The binder covered a surface formed by one helix and the neighbouring strands of TsaE, a tRNA threonylcarbamoyladenosine biosynthesis protein from Verrucomicrobiae. Alanines and aromatic residues made up much of this patch, with charged side chains among them.

Target sequence: MNGSFHAATEAEMIAVGRAFAARLKGGDVVALDGDLGAGKTHFCKGLAAGLGSDDEVTSPTFALVQEYRGGKWPVFHFDWYRLEDAGELLGIGWDDYLDEGGIILVEWSEKFPALLPPSTYVLAFRIQPDGVRHISLSRR

Starting minibinder, 68 residues: QEEEEEEELLEFAKEIYRDVKEVSGGGVSLTALIYAILFIFYFDENGRPLSEEELERLAAKFEEKAAQ

This is the structural model for those sequences.
């Protein structure tokens, strides 16, 4: 399934993330593709809150993975940008996270597309010339 | 059954709108949120996204209900 929608503000991106959380079930993986500053972190804030987590959501710049707990499912938020190969991702326990049955968010998922499950949601975030964010949704 | 599903989606949209507006102090459009929700949840019988025309029609219907 493919399509797109727009978010004009950070608050709208948070709202859309919260709405998207209601579609998710334990074990789902969401790939968050697109440029820096396109709203991925605000979408993740909304998503984690939509699942009921009060944890602070920030970019996993140095941690490689952050966990948001307290909600309906744990959320495991990955950033693959700094990983040099798939072996490093497996070494930090990617398979174990997949098996835990929480929600997995992956930024920079295009680095290792073969490691994404077949039914992964793919969200592509773009900044349009007028500053509005455009989000495309598909499934692999 | 269709009317009940539409009312559930509208109440869901309103709930999110209120919660985000309370935290952010504004900057969220109920109209934009309704459109996104319809896109996320509404599919035709074959699992395809609704056409742009159908989404616009439903969004207008939901906006009218929200004004009541």
């Amino acid at each position: 399934m493919n399509g797109s929608f727009h978010a004009a503000t950070e608050a709208e991106m948070i709202a859309v993330g919260r709405a998207f959380a209601a579609r998710l079930k334990g074990g789902d993986v969401v790939a968050l593709d697109g440029d820096l500053g396109a709203g991925k972190t605000h979408f993740c804030k909304g998503l984690a809150a939509g699942l009921g987590s009060d944890d602070e959501v920030t970019s996993p710049t140095f941690a490689l993975v952050q966990e948001y707990r307290g909600g309906k499912w744990p959320v495991f938020h990955f950033d693959w940008y700094r990983l040099e190969d798939a072996g490093e991702l497996l070494g930090i326990g990617w398979d174990d996270y997949l098996d835990e049955g929480g929600i997995i968010l992956v930024e920079w998922s295009e680095k290792f597309p073969a490691l994404l499950p077949p039914s992964t949601y793919v969200l592509a975030f773009r900044i349009q010339p007028d500053g509005v964010r455009h989000i495309s949704l598909s499934r692999r | 059954q269709e009317e009940e599903e539409e009312e559930e989606l509208l109440e869901f949209a309103k709930e999110i709108y209120r919660d985000v507006k309370e935290v952010s102090g504004g900057g969220v459009s109920l109209t934009a949120l309704i459109y996104a929700i319809l896109f996320i949840f509404y599919f035709d019988e074959n699992g395809r996204p609704l056409s742009e025309e159908e989404l616009e029609r439903l969004a207008a219907k939901f906006e009218e209900k929200a004004a009541q």

The binder's first helix laid F12, I16 and V20 along target A11, A15, A19 and A22. A loop then hydrogen-bonded to target T9 and E12, and the second helix reached across to target F5 and L137. However plausible, all structures and binding effects described here were computed, not measured. Each trial altered the best design so far, called the template, and was compared with it.

The first trial made the change L33F in the second helix, where leucine rested on target A15. This variant was predicted to bind less tightly than the template. It had no reliable placement on the target, possibly because the ring was too bulky for so close an approach.

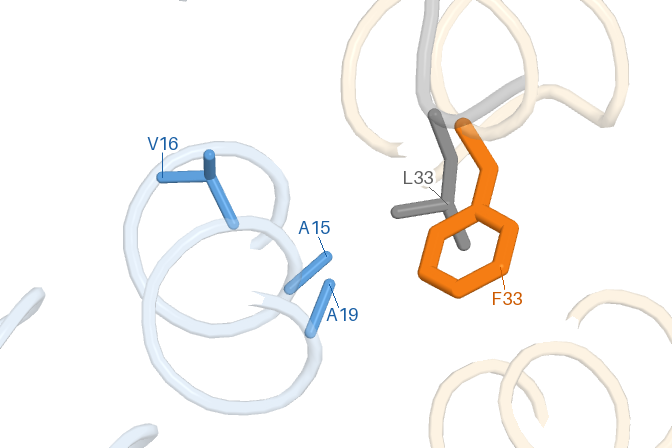
L33F beside target A15, V16 and A19, with the old side chain gray, the new one orange and target residues blue. These views use one predicted model apiece and draw its polar contacts as dashes; the text goes by what most predictions agree on, which may be fewer bonds.

A32N replaced the adjacent alanine, which only grazed target E12. The change pushed predicted binding upward and entered the template. Asparagine hydrogen-bonded to target H6 and E12, while binder I40 gained contact with target F5. The amide probably reached polar partners that a methyl group could not use.

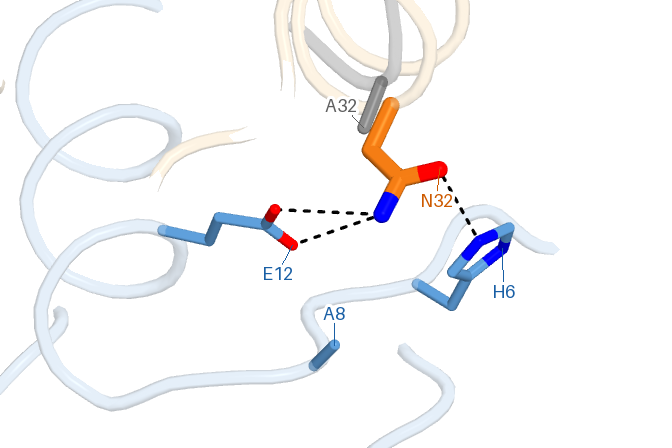
A32N with target H6, A8 and E12.

I40V shortened a second-helix residue lying against target F5, F20 and R23. Relative to the template, it made the modelled interaction weaker. Valine touched target A19 and F20 and made a backbone hydrogen bond to R23, but lost F5; binder N32 also lost its bond to target H6. Isoleucine's extra carbon may have helped span the two rings.

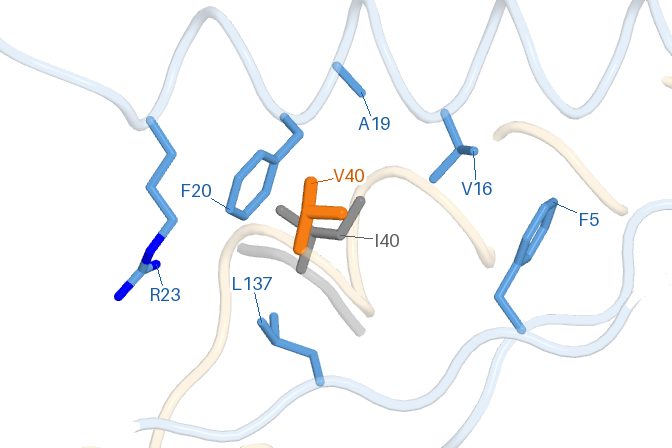
I40V among target F5, A19, F20 and R23.

The next trial combined D19G, A36V and E45M. Binder D19 formed a salt bridge with target R18, A36 touched target F5 and V16, and E45 had no lasting contact. The target was predicted to find this variant a far looser partner. No dependable complex emerged. Losing the salt bridge and putting flexible glycine in a helix were plausible causes, though neither was isolated.

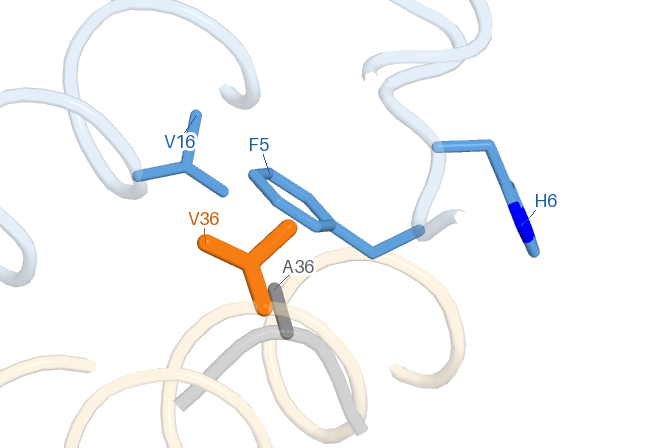
A36V, overlaid on the earlier pose, near target F5, H6 and V16.

E15R, Y35L and I40A altered residues that respectively brushed target R18, touched F5, and met F5, F20 and R23. According to the model, the combination likely diminished binding greatly. Its placement was uncertain, but shrinking two side chains around target F5 may have removed too much nonpolar contact.

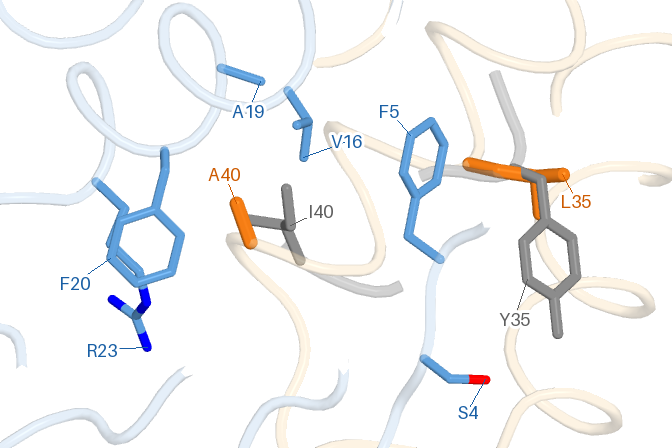
I40A and Y35L with target F5, F20 and R23.

I16F changed a first-helix residue nestled against target A15, R18 and A19. The variant was predicted to bind far less tightly than the template. No convincing arrangement was found; a rigid ring over these small alanines might have held the helices apart.

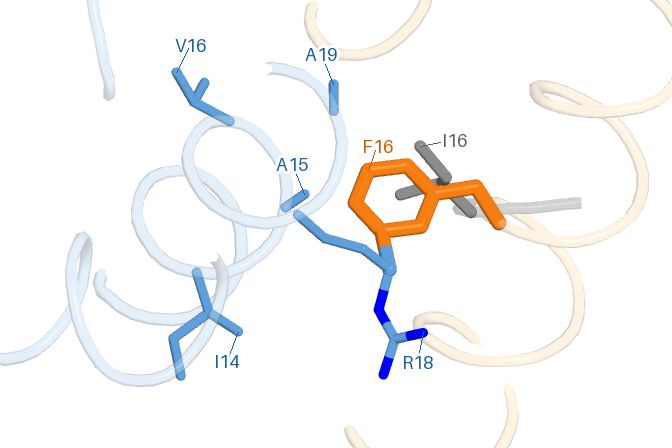
I16F facing target A15, R18 and A19.

N32S, Y35R and F43Y came together in the second helix. Binder N32 bonded to target H6 and E12, Y35 touched target F5, and F43 lay on target L137 and S138. The changes drove predicted binding sharply downward, leaving the contacts unresolved. Serine's shorter reach or the added hydroxyl of tyrosine could have contributed, but the three effects were inseparable.

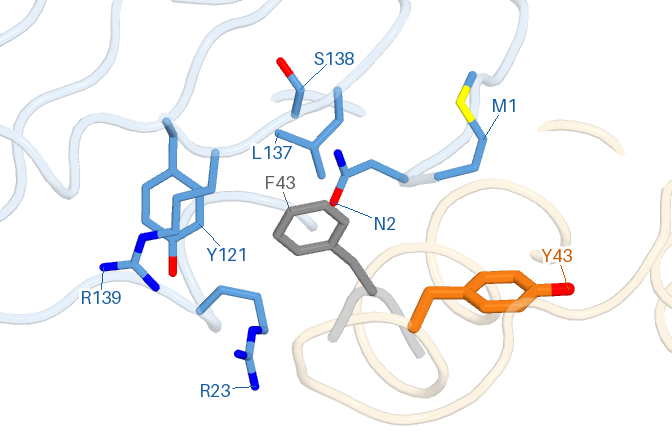
F43Y near target Y121, L137, S138 and R139.

V20A, S29V and L33E followed. Binder V20 covered target A11 and A15, loop residue S29 made a backbone hydrogen bond to target E12, and L33 met target A15. Together they made the computed interaction much weaker, with no trustworthy geometry. Reduced packing and a charge against the alanine-rich face offered a possible explanation.

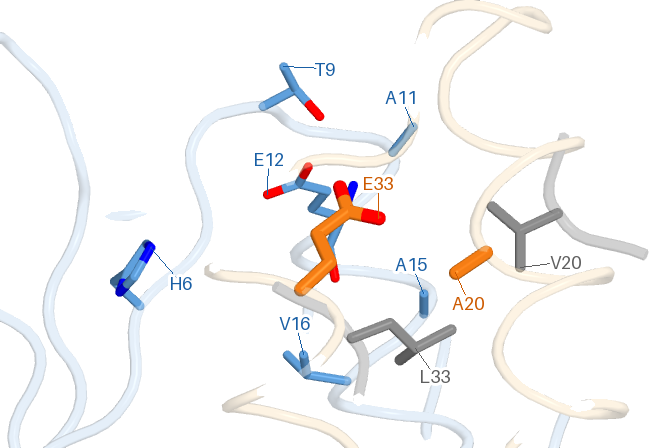
V20A and L33E, overlaid on the earlier pose, with target A11, E12 and A15.

A36I enlarged the alanine facing target F5 and V16. The target was predicted to find this an essentially unchanged partner, and the template was kept. Isoleucine retained both contacts, while binder I40 exchanged target F5 for A19 and binder N32 lost its bond to target H6. Gains and losses may have cancelled. This tolerance also made A36V a less likely cause of the earlier decline.

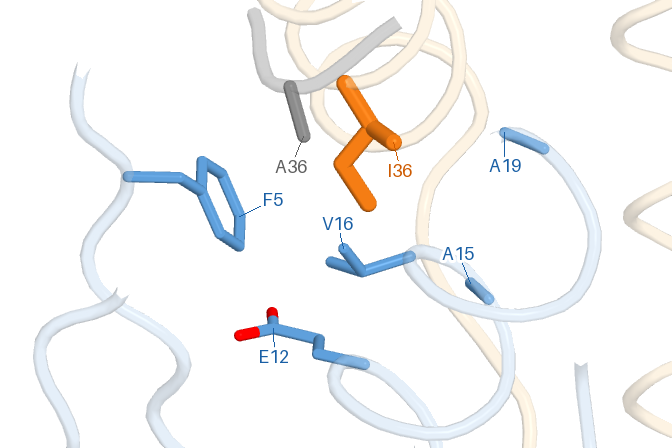
A36I beside target F5, V16 and A19.

A36Y revisited that site alongside Y42F, at a position without steady contact, and F43V, at the residue touching target L137 and S138. The model indicated that binding likely fell steeply, and it gave no reliable complex. Tyrosine may have exceeded the room at position 36, or valine may have left the target strand uncovered.

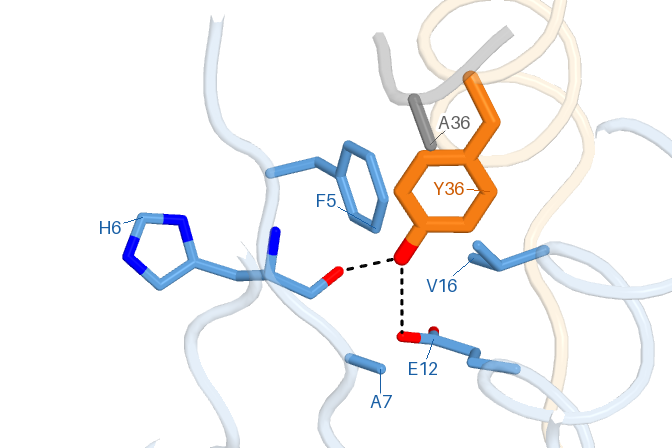
A36Y near target F5, H6 and V16.

I40E placed a carboxylate where isoleucine met target F5, F20 and R23. This variant was predicted to bind much less tightly than the template and could not be positioned with confidence. Burying a charge beside two aromatic rings probably cost more than the nearby arginine could repay.

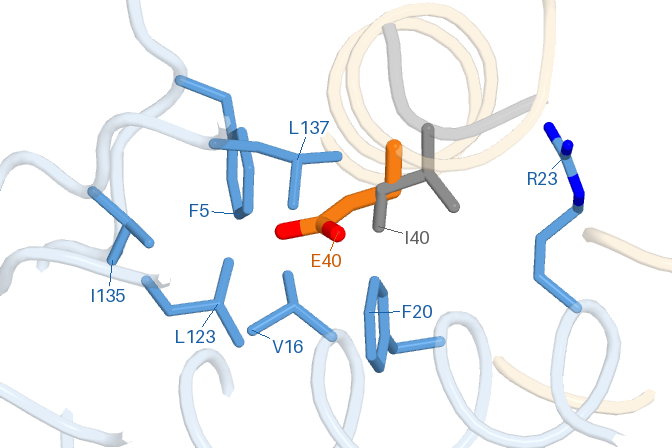
I40E, overlaid on the earlier pose, among target F5, F20 and R23.

D44V replaced a second-helix aspartate that had no persistent target contact. It pushed predicted binding strongly upward and joined A32N in the template. Valine settled against target R23 and Y121, apparently extending the nonpolar interface. Arginine, despite its charged tip, has a hydrocarbon stem that can support such packing, as can a tyrosine ring.

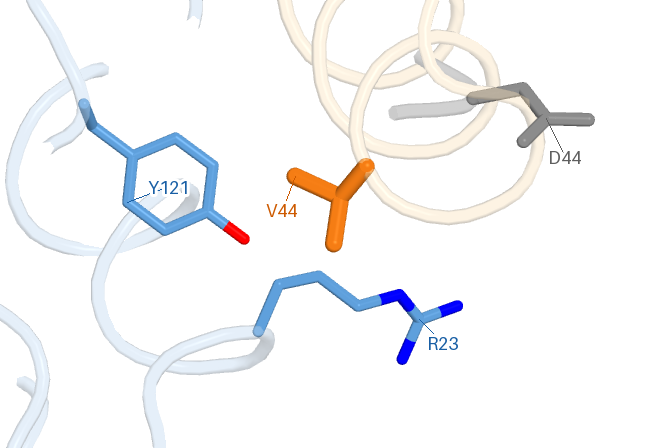
D44V with target R23 and Y121, the old binder overlaid on the new pose.

I16K returned to the isoleucine on target A15, R18 and A19. Relative to the new template, it made the predicted interaction far weaker, and the binding mode was undetermined. Lysine presumably sacrificed compact packing while bringing a positive charge near target R18.

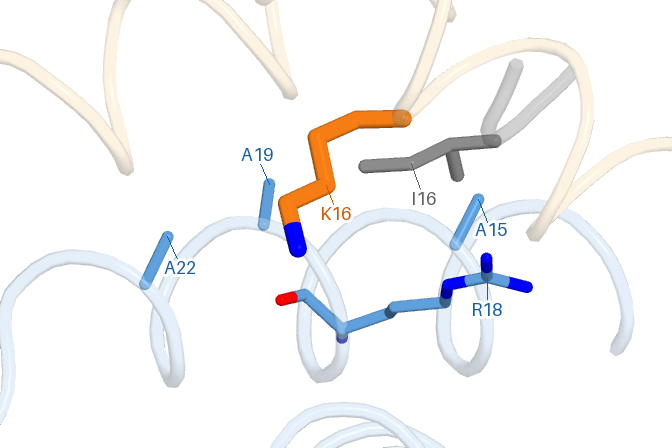
I16K, overlaid on the earlier pose, facing target A15, R18 and A19.

I37A trimmed a second-helix residue that touched target A19. The target was expected to find the result a much looser partner. No credible placement remained, suggesting that this isoleucine filled important space at the interface or helped brace the binder's helices.

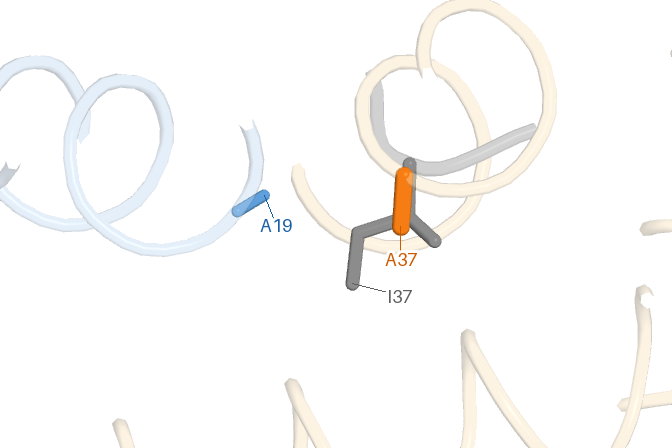
I37A opposite target A19.

I16L, V20L and V44I were all conservative changes. Binder I16 and V20 lay along target A11, A15, R18 and A19, and V44 met target R23 and Y121. By the model's account, the set likely diminished binding severely. Without a dependable structure no single change could be blamed, but hydrophobicity seemed insufficient without matching shape.

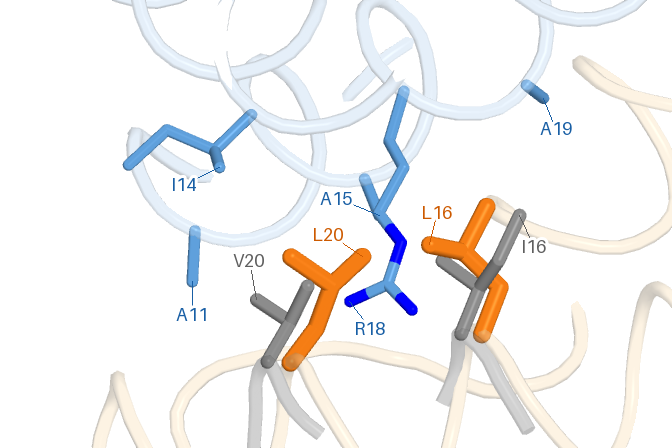
I16L and V20L, overlaid on the earlier pose, along target A11, A15, R18 and A19.

E7R reversed a first-helix charge that made no steady contact with the target. The variant was predicted to bind about as tightly as the template and was not retained. Binder N32 gained a hydrogen bond to the backbone of target H6, but the arginine itself found no partner, consistent with a position outside the interface.

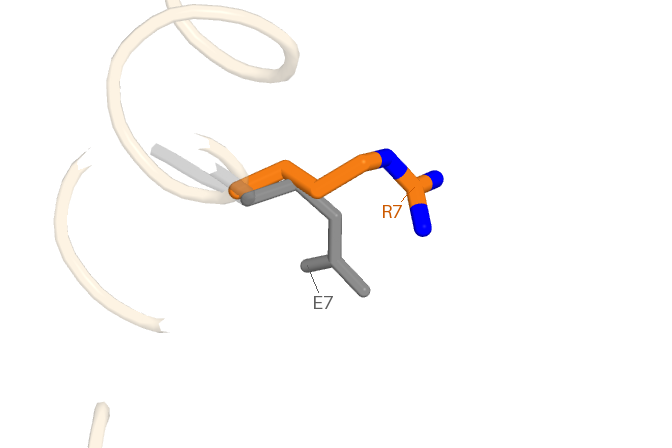
E7R, with no target residue close enough to draw.

I40L moved the branch point of the side chain lying on target F5 and F20. It sent computed binding sharply downward. Leucine still touched both rings, and binder E45 gained a salt bridge to target R23, but binder D19, V28 and Y35 lost packing against target R18, A11 and F5, respectively. The altered shape may have shifted how the whole binder sat.

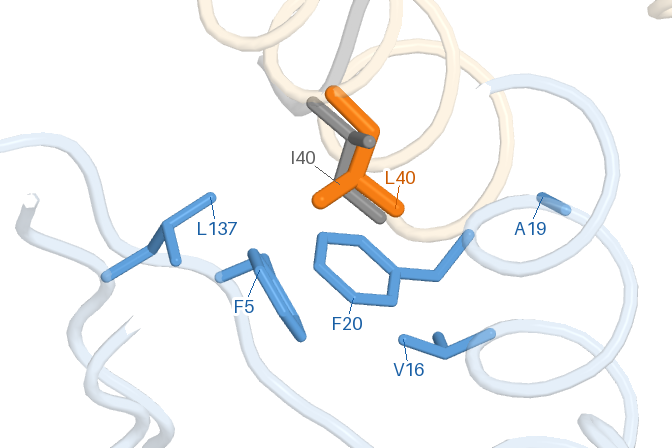
I40L among target F5, V16, F20 and L137.

Y35R, F39V and P49A were tried together. Binder Y35 touched target F5, F39 covered target G3, S4, F5 and L137, and loop residue P49 met target G3. The changes made the predicted interaction stronger and were carried forward. Arginine had no steady contact, valine kept target G3, S4 and F5, and alanine touched target M1, while binder N32 lost its bond to target H6. These contacts did not explain the gain, and no change could be credited alone.

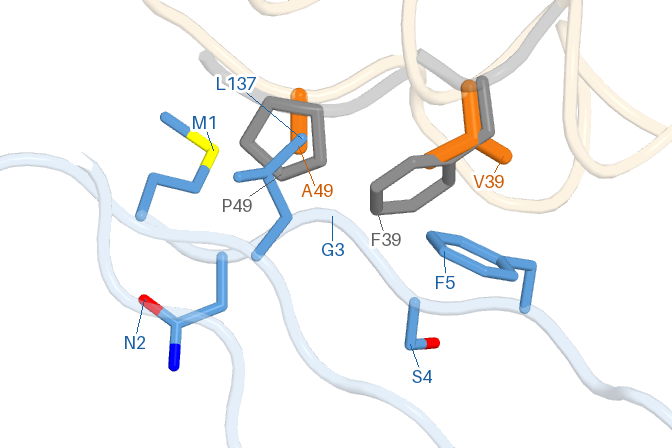
F39V and P49A with target M1, G3, S4 and F5.

The best design therefore carried A32N, Y35R, F39V, D44V and P49A. It had a confidently modelled interface and was predicted to bind far better than the starting binder.

Final sequence: QEEEEEEELLEFAKEIYRDVKEVSGGGVSLTNLIRAILVIFYFVENGRALSEEELERLAAKFEEKAAQ

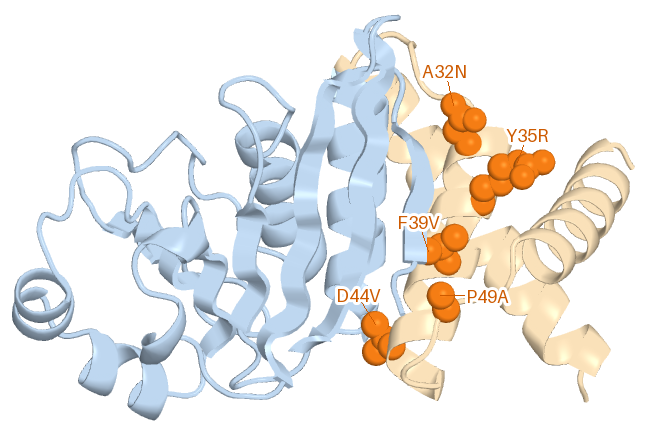
The final complex, with the target pale blue, the binder pale orange and side chains differing from the start as orange spheres.

Overall, the predictions favored closely fitted aliphatic side chains against the target's alanine-rich helix: isoleucine at binder positions 16 and 37, and leucine at 33. At position 40, against target F5 and F20, they preferred isoleucine even to valine or leucine. Around this core they favored asparagine at 32, bonding to target E12, and especially valine at 44, against target R23 and Y121. Support for keeping binder D19, V20 and F43, and for adopting R35, V39 and A49, came only from combined changes, while position 36 accepted alanine or isoleucine. The predictions argued against aromatic rings at 16 or 33, charges such as lysine at 16 or glutamate at 40, and shorter side chains at 37 or 40.